The target is a bacterial dTDP-4-dehydrorhamnose 3,5-epimerase, an enzyme of the pathway that makes dTDP-rhamnose. Its site consists mainly of the N-terminal segment of the chain shown, which runs from a loop into a strand, together with nearby loops and a short helix.

Target sequence: MMLPFVTPLKRIPTPKGDVLHGIKATDSGFEGFGEAYFTHIHHQETKGWKRHNRMTLNLICPYGKIKVTVRDEKNIVLEALLSPDQAETYQRLTVPPGYFVAFTGLAKGDSLLLNVASIMHDKNEADTVPLNYFDP

Starting minibinder sequence: QSPYDRLLRMFQEVLKLMQKLQRVQLKLDTPDGTKKDRKEFKKLIKQYKKALKKLKKAVKKHGNFADKKQIRIFEKVLAKAEKKLKQ

Predicted starting complex, target first:
């Protein structure tokens, strides 16, 4: 079985602005590069559920604060907070293929989510279901 | 308790230890790292290694390709941590 997991990330203070580390080719959870994209999320909005059946996700929040929920058809498997603002939340979330993902904006303003994806976008490998799909 | 449920709990235990270990390792890479942090790091390496050994035995008997791939991730993390401890 492959499980989703978080990896702590360095944030290095410098006089003119911090350096926020993201991902290296040698990192655990890196499964090759297909594409990278950012998505915005507004305060208290939620996007999802989306399941990728071939893509490995590597998710980083460089601005704001995001709660990511990862589940299978039966259970929530992982919930992670992603934010650059505290050492405990500056972390990369790796999601293997086969999990449903949703994310919620927790910052007062917009939040930014980077996905460093293992493959390019392919609508034939992804499933989208409504946010209430797992409701009783 | 099913064999699948036991195996899942073993993977989850190793993941939990891995995350704790990586958190302390990151702190030791900064000037804020203390003697107490280094002691905790050494303790976490021992715990992680022990849990990983048990998981590897279980996966060897009944594991699939995905289980073995996850084990390699855990092994890479252990190797990096043991290298850091030697410094």
């Amino acid at each position: 079985m492959m499980l989703p997991f978080v990896t702590p990330l360095k944030r290095i203070p410098t006089p003119k602005g911090d350096v926020l580390h993201g991902i290296k080719a040698t990192d655990s959870g890196f499964e090759g590069f297909g594409e990278a994209y950012f998505t915005h999320i507004h305060h208290q909005e939620t996007k999802g559920w989306k399941r990728h059946n071939r893509m490995t996700l590597n998710l980083i929040c460089p601005y704001g604060k995001i709660k990511v929920t990862v589940r299978d058809e039966k259970n929530i498997v992982l919930e992670a907070l992603l934010s650059p603002d505290q050492a405990e939340t500056y972390q990369r979330l790796t999601v293997p293929p086969g999990y449903f993902v949703a994310f919620t904006g927790l910052a007062k303003g917009d939040s930014l989510l980077l996905n460093v994806a293992s493959i390019m976008h392919d609508k034939n490998e992804a499933d989208t279901v409504p946010l209430n799909y797992f409701d009783p | 308790q099913s064999p699948y449920d036991r195996l899942l709990r073993m993977f989850q235990e190793v993941l939990k230890l891995m995350q704790k270990l990586q958190r302390v390792q990151l702190k030791l890479d900064t000037p804020d790292g203390t003697k107490k942090d280094r002691k905790e790091f050494k303790k976490l390496i021992k715990q992680y290694k022990k849990a990983l050994k048990k998981l590897k035995k279980a996966v060897k008997k009944h594991g699939n390709f995905a289980d073995k791939k996850q084990i390699r991730i855990f092994e890479k993390v252990l190797a990096k941590a043991e290298k850091k401890l030697k410094q």

All structures and binding effects described here are computed, and confirming them would take experiments.

The starting binder engages the site through helices 1 and 3. On helix 1, Y4, L7, L8, F11, L15 and M18 cover target M1, L3 and F5, and later residues follow the target strand as far as K10. Helix 3 meets the first three target residues and E31. Each step is made on, and compared with, the best design so far, called the working design.

Step 1 introduces L7Y in helix 1, where the leucine rests against target M1. Following this substitution, the binder is predicted to bind far less tightly. The variant cannot be placed reliably on the target, and L7 stays. A rigid, hydroxyl-bearing ring may be too large for the space beside the methionine.

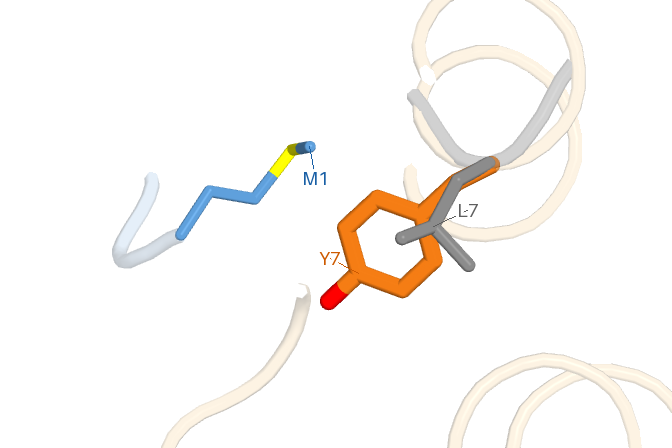
L7Y near target M1, with the variant laid onto the earlier pose; in the close-ups, the old side chain is gray, the new one orange and target residues blue. In every panel, a dashed line is a polar contact in that particular model; the text counts only contacts that most of the models share.

Step 2 makes D67A in helix 3, where the aspartate hydrogen-bonds to the backbone of target M1. Predicted affinity improves, and the variant becomes the working design. A67 now bonds to M1 backbone to backbone, and binder N64 gains a hydrogen bond to the M1 backbone as well. The smaller side chain plausibly lets the end of the target chain settle against the start of the helix.

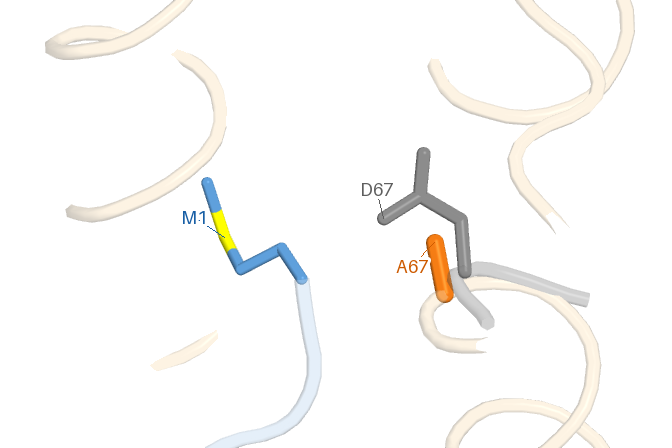
D67A beside target M1.

Step 3 combines L8F and N64P. L8, in helix 1, contacts target M1 and L3, while N64, in the loop before helix 3, has its bond to the M1 backbone. Against the working design, modelled binding is judged far worse. No dependable arrangement emerges, and neither substitution is kept. Proline lacks the asparagine's hydrogen-bonding groups and phenylalanine adds bulk, so either could be responsible.

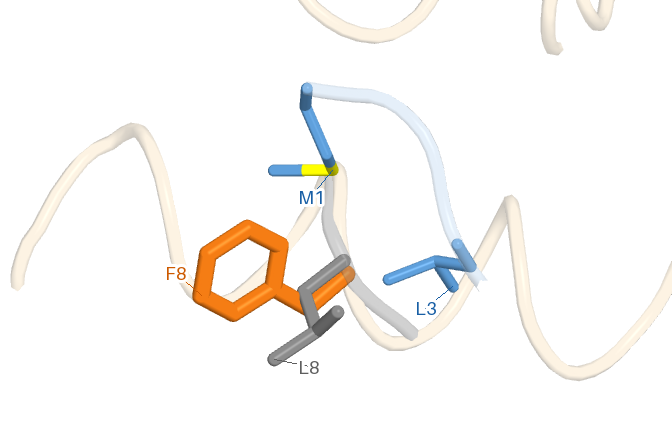
L8F with target M1 and L3, the variant laid onto the earlier pose.

Step 4 makes K69E in helix 3, replacing a lysine that forms a salt bridge with target E31. With this substitution, the binder is expected to hold the target much more weakly, so K69 remains. E69 finds no lasting partner, and the backbone bond between binder A67 and target M1 also disappears. Repulsion between the two glutamates probably unsettles this end of the helix.

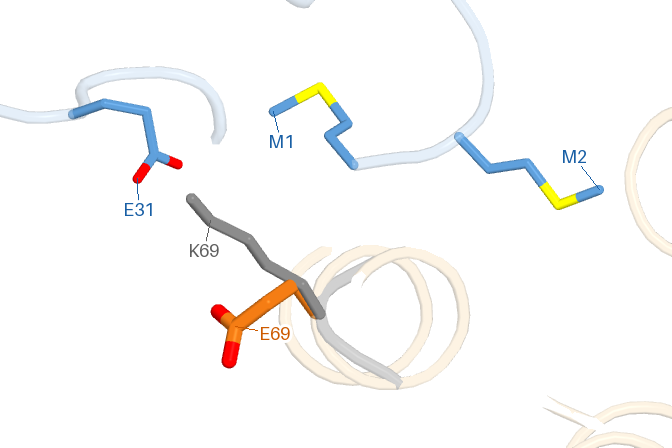
K69E with target M1, M2 and E31.

Step 5 pairs R23K with K69H. R23, in helix 1, lies against target P8 and E88 and hydrogen-bonds to Q91 and the backbones of A87 and E88; K69 pairs with target E31. Computed affinity worsens sharply. The binder's placement is uncertain, and the pair is dropped. Lysine offers fewer hydrogen-bond donors than arginine, and histidine is shorter than lysine and mostly uncharged, so both positions may suffer.

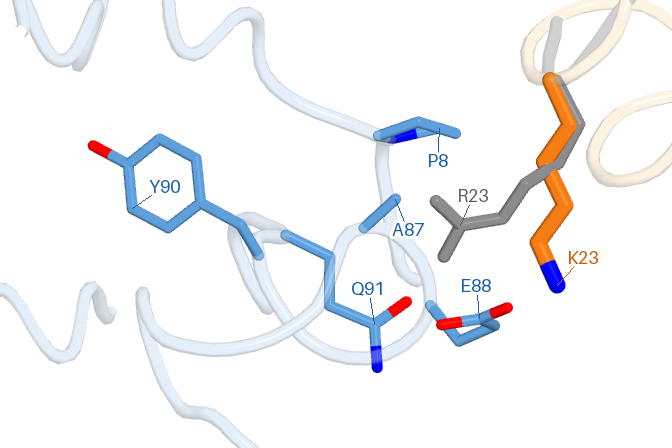
R23K among target P8, A87, E88, Y90 and Q91, the variant laid onto the earlier pose.

Step 6 introduces K46R and N64D. K46, in helix 2, makes no persistent target contact, and N64 bonds to the backbone of target M1. Predicted binding is judged better, and both substitutions enter the working design. R46 also lacks a regular partner, D64 preserves the bond to M1, and binder F11 gains contact with target L3. A carboxylate may suit the target's amino terminus, although the two substitutions cannot be credited separately.

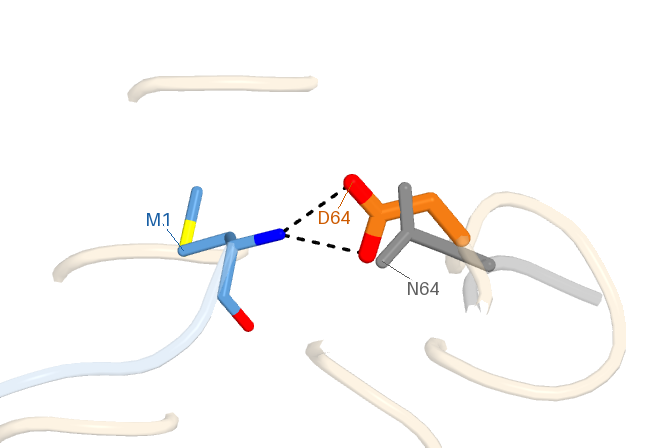
N64D beside target M1.

Step 7 combines L8F with L26V, both in helix 1. L8 touches target M1 and L3, and L26 lies across target P8 and K10. Following these changes, the binder is predicted to bind far less tightly, and both leucines stay. F8 keeps its neighbours and adds target V77, while V26 reaches only P8. Binder K69 gains contact with target M2, but binder L7 loses M1. The ring may displace the methionine, or valine may simply be too short.

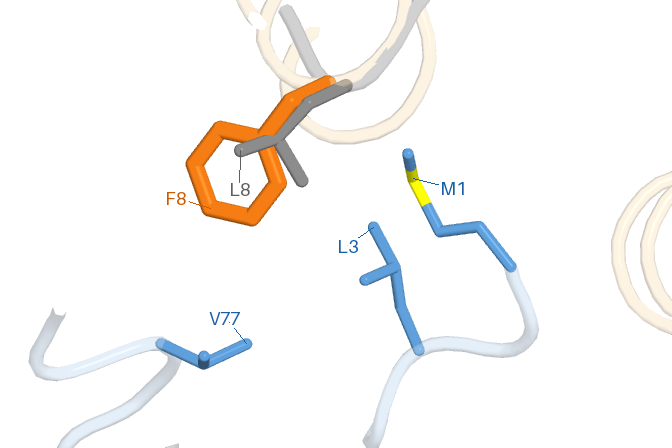
L8F with target M1, L3 and V77.

Step 8 makes Q22G in helix 1, where the glutamine leans on target P8. Expected affinity falls steeply, and Q22 is retained. Glycine only grazes P8, although binder L26 picks up target L9. The likely costs are lost cover over the proline ring and a less stable helix.

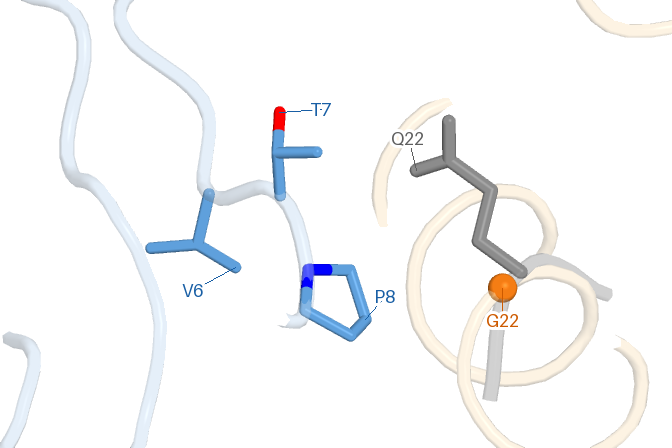
Q22G alongside target V6, T7 and P8.

Step 9 joins L8M with Q70R. L8 contacts target M1 and L3; Q70, in helix 3, sits against target M2 and L3 and hydrogen-bonds to the L3 backbone. Modelled binding is judged far worse than that of the working design. The complex has no reliable geometry, and the pair is set aside. Arginine may be too long to reproduce the backbone bond, but the more flexible methionine could also contribute.

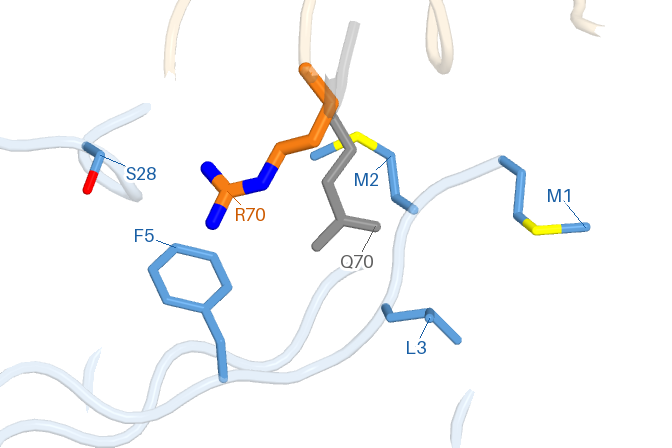
Q70R with target M1, M2, L3, F5 and S28.

Step 10 makes R23D. In the model of the current working design, R23 only brushes target P8. With aspartate here, the binder is expected to bind much less tightly. It has no well-defined position on the target, and R23 stays. The loss of so light a contact does not explain the result, but a negative charge near target E88 and the neighbouring backbone carbonyls might.

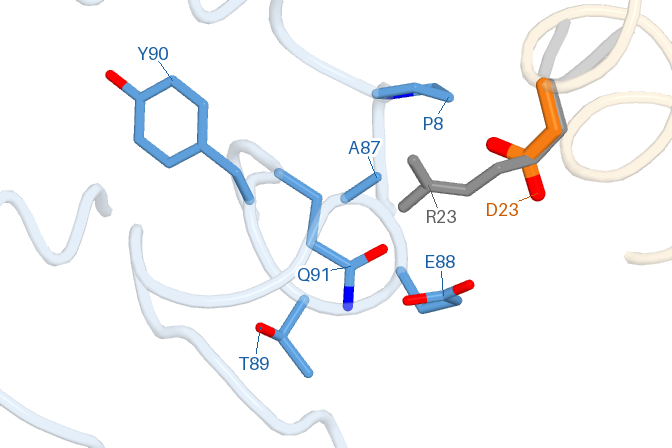
R23D near target P8, A87, E88 and Q91, the variant laid onto the earlier pose.

Step 11 makes Q70E, altering the glutamine that contacts target M2 and L3 and bonds to the L3 backbone. Predicted affinity worsens greatly. No trustworthy bound arrangement is found, so Q70 is kept. Glutamate has nearly the same shape, which points to chemistry as the cause: it cannot donate a side-chain hydrogen bond, and it brings a charge among nonpolar target residues.

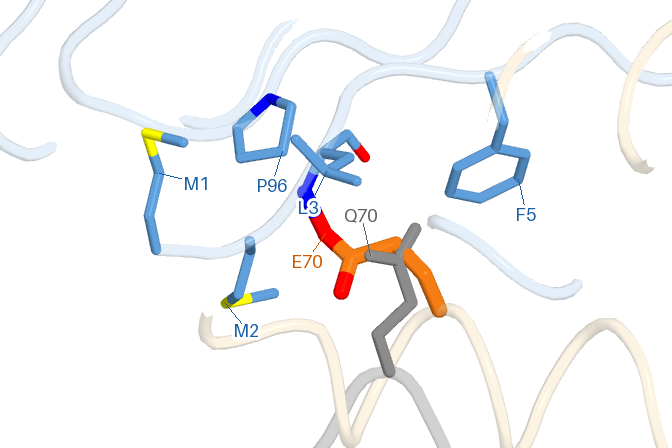
Q70E with target M1, M2, L3, F5 and P96.

Step 12 makes I73S in helix 3, where the isoleucine rests on target F5. Computed binding is judged about equivalent, and the working design keeps I73. Serine hydrogen-bonds to target S28 instead. Binder A66 shifts from target M1 to M2, binder K69 also meets M2, and binder L26 reaches target L9. These gains may offset the lost nonpolar contact.

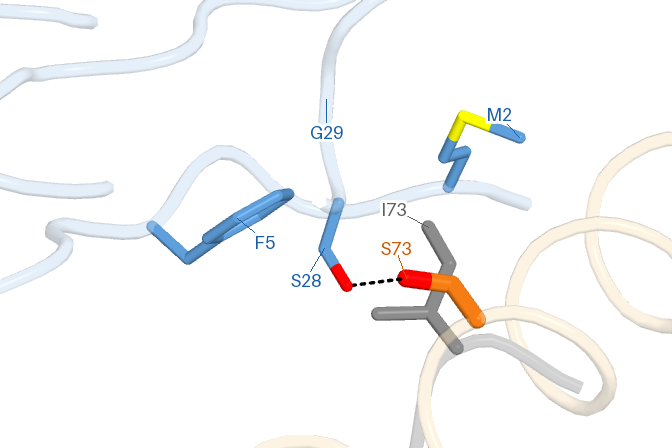
I73S with target M2, F5, S28 and G29.

Step 13 introduces A67P at the residue whose backbone bonds to that of target M1. Following this substitution, the binder is predicted to bind far more weakly. Its placement becomes unreliable, and A67 remains. Proline has no backbone amide hydrogen, so it probably abolishes the bond, and its ring may crowd the target's terminus.

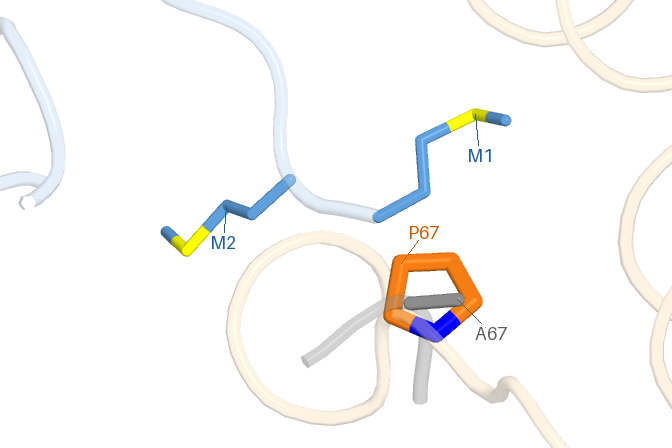
A67P near target M1 and M2, the variant laid onto the earlier pose.

Step 14 combines L8Y and R23K. L8 contacts target M1 and L3, and R23 lightly touches target P8. Expected affinity worsens, and neither substitution is carried forward. The binder adopts a different pose, with Y8 against target T7 and D27, hydrogen-bonded to the latter, and K23 just reaching target M2. Tyrosine may prefer a polar partner to the original nonpolar patch, though the lysine could share in causing the move.

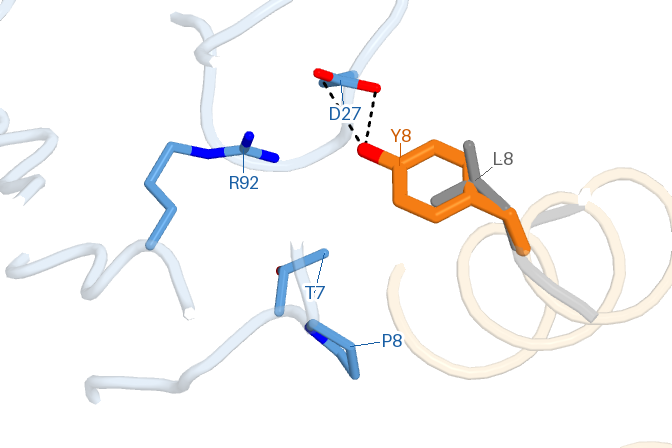
L8Y with target T7, P8, D27 and R92, the old binder laid onto the new pose.

Step 15 pairs R23E with A67S, changing the residue that skims target P8 and the one bonded to the target M1 backbone. Modelled binding is judged far worse. The variant has no credible placement and is discarded. Serine can in principle keep a backbone bond, so suspicion falls on another acid near target E88, but the two effects are not separated.

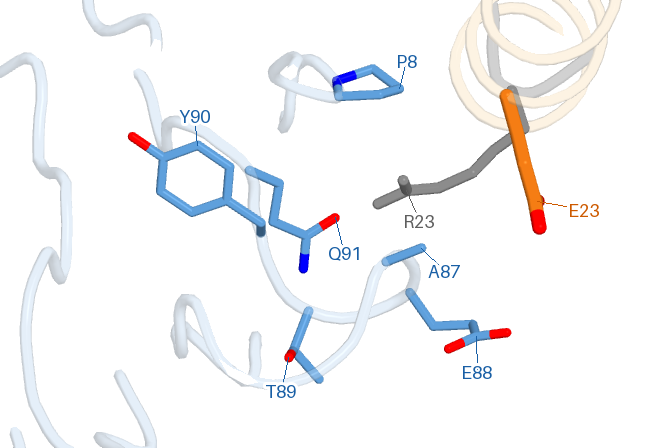
R23E near target P8, A87, E88 and Q91, the variant laid onto the earlier pose.

Step 16 makes L15F in helix 1, where the leucine touches both target L3 and F5. With phenylalanine here, the binder is expected to bind much less tightly. The bound geometry is uncertain, and L15 stays. The ring is also hydrophobic, so its size and shape are the likelier problem.

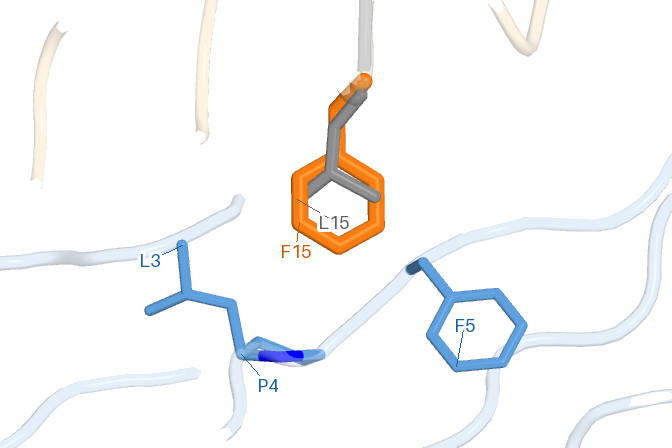
L15F with target L3, P4 and F5.

Step 17 introduces Q12R and K68H. Q12, in helix 1, has marginal contact with target L3, and K68, in helix 3, has no consistent partner on the target. Predicted affinity improves, and both substitutions join the working design. R12 still only grazes L3, and H68 makes no lasting contact. The contacts at these positions do not explain the gain, which cannot be assigned to either substitution.

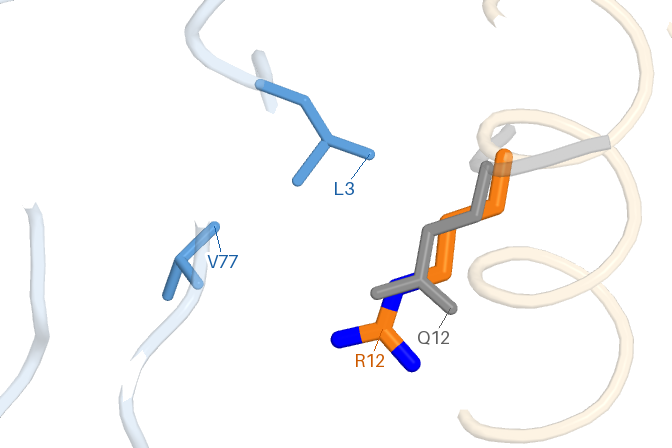
Q12R near target L3 and V77.

The best design overall carries Q12R, K46R, N64D, D67A and K68H. It is predicted to bind far better than the starting design, with a confidently modelled interface in which binder R23 again bonds to target A87, E88 and Q91.

Final sequence: QSPYDRLLRMFREVLKLMQKLQRVQLKLDTPDGTKKDRKEFKKLIRQYKKALKKLKKAVKKHGDFAAHKQIRIFEKVLAKAEKKLKQ

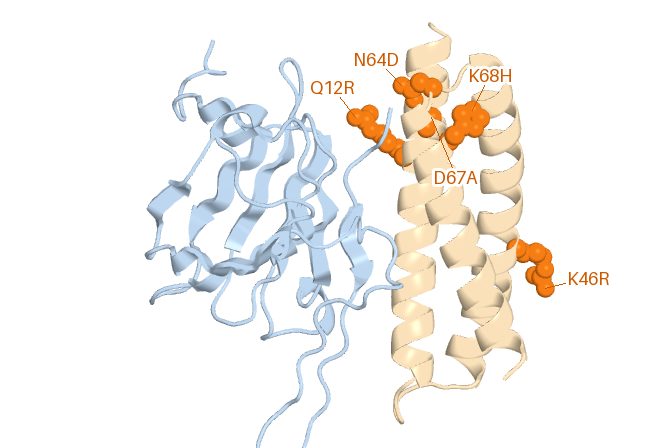
The final complex, with the target pale blue, the binder pale orange and the side chains that differ from the start as orange spheres.

The predictions favor a close-fitting nonpolar surface over target M1, L3 and F5, supplied by binder Y4, L7, L8, F11, L15 and M18. Leucine is preferred to the aromatic rings tried at binder positions 7 and 15. It also looks safest at 8, although that position is only ever changed alongside another. Position 73 is more permissive, accepting isoleucine or serine.

Around the target's terminus, the models favor backbone hydrogen bonds: a small alanine at binder position 67 with its backbone amide available, a polar residue such as aspartate at 64, and a neutral glutamine at 70. Farther along the site, binder Q22 and L26 cover target P8, and complementary charges place binder K69 by target E31, R23 by target E88 and D29 by target K10. The changes to avoid, on these predictions, are acids at binder positions 23, 69 and 70, glycine at 22, proline at 67 and added aromatic bulk at 7 and 15.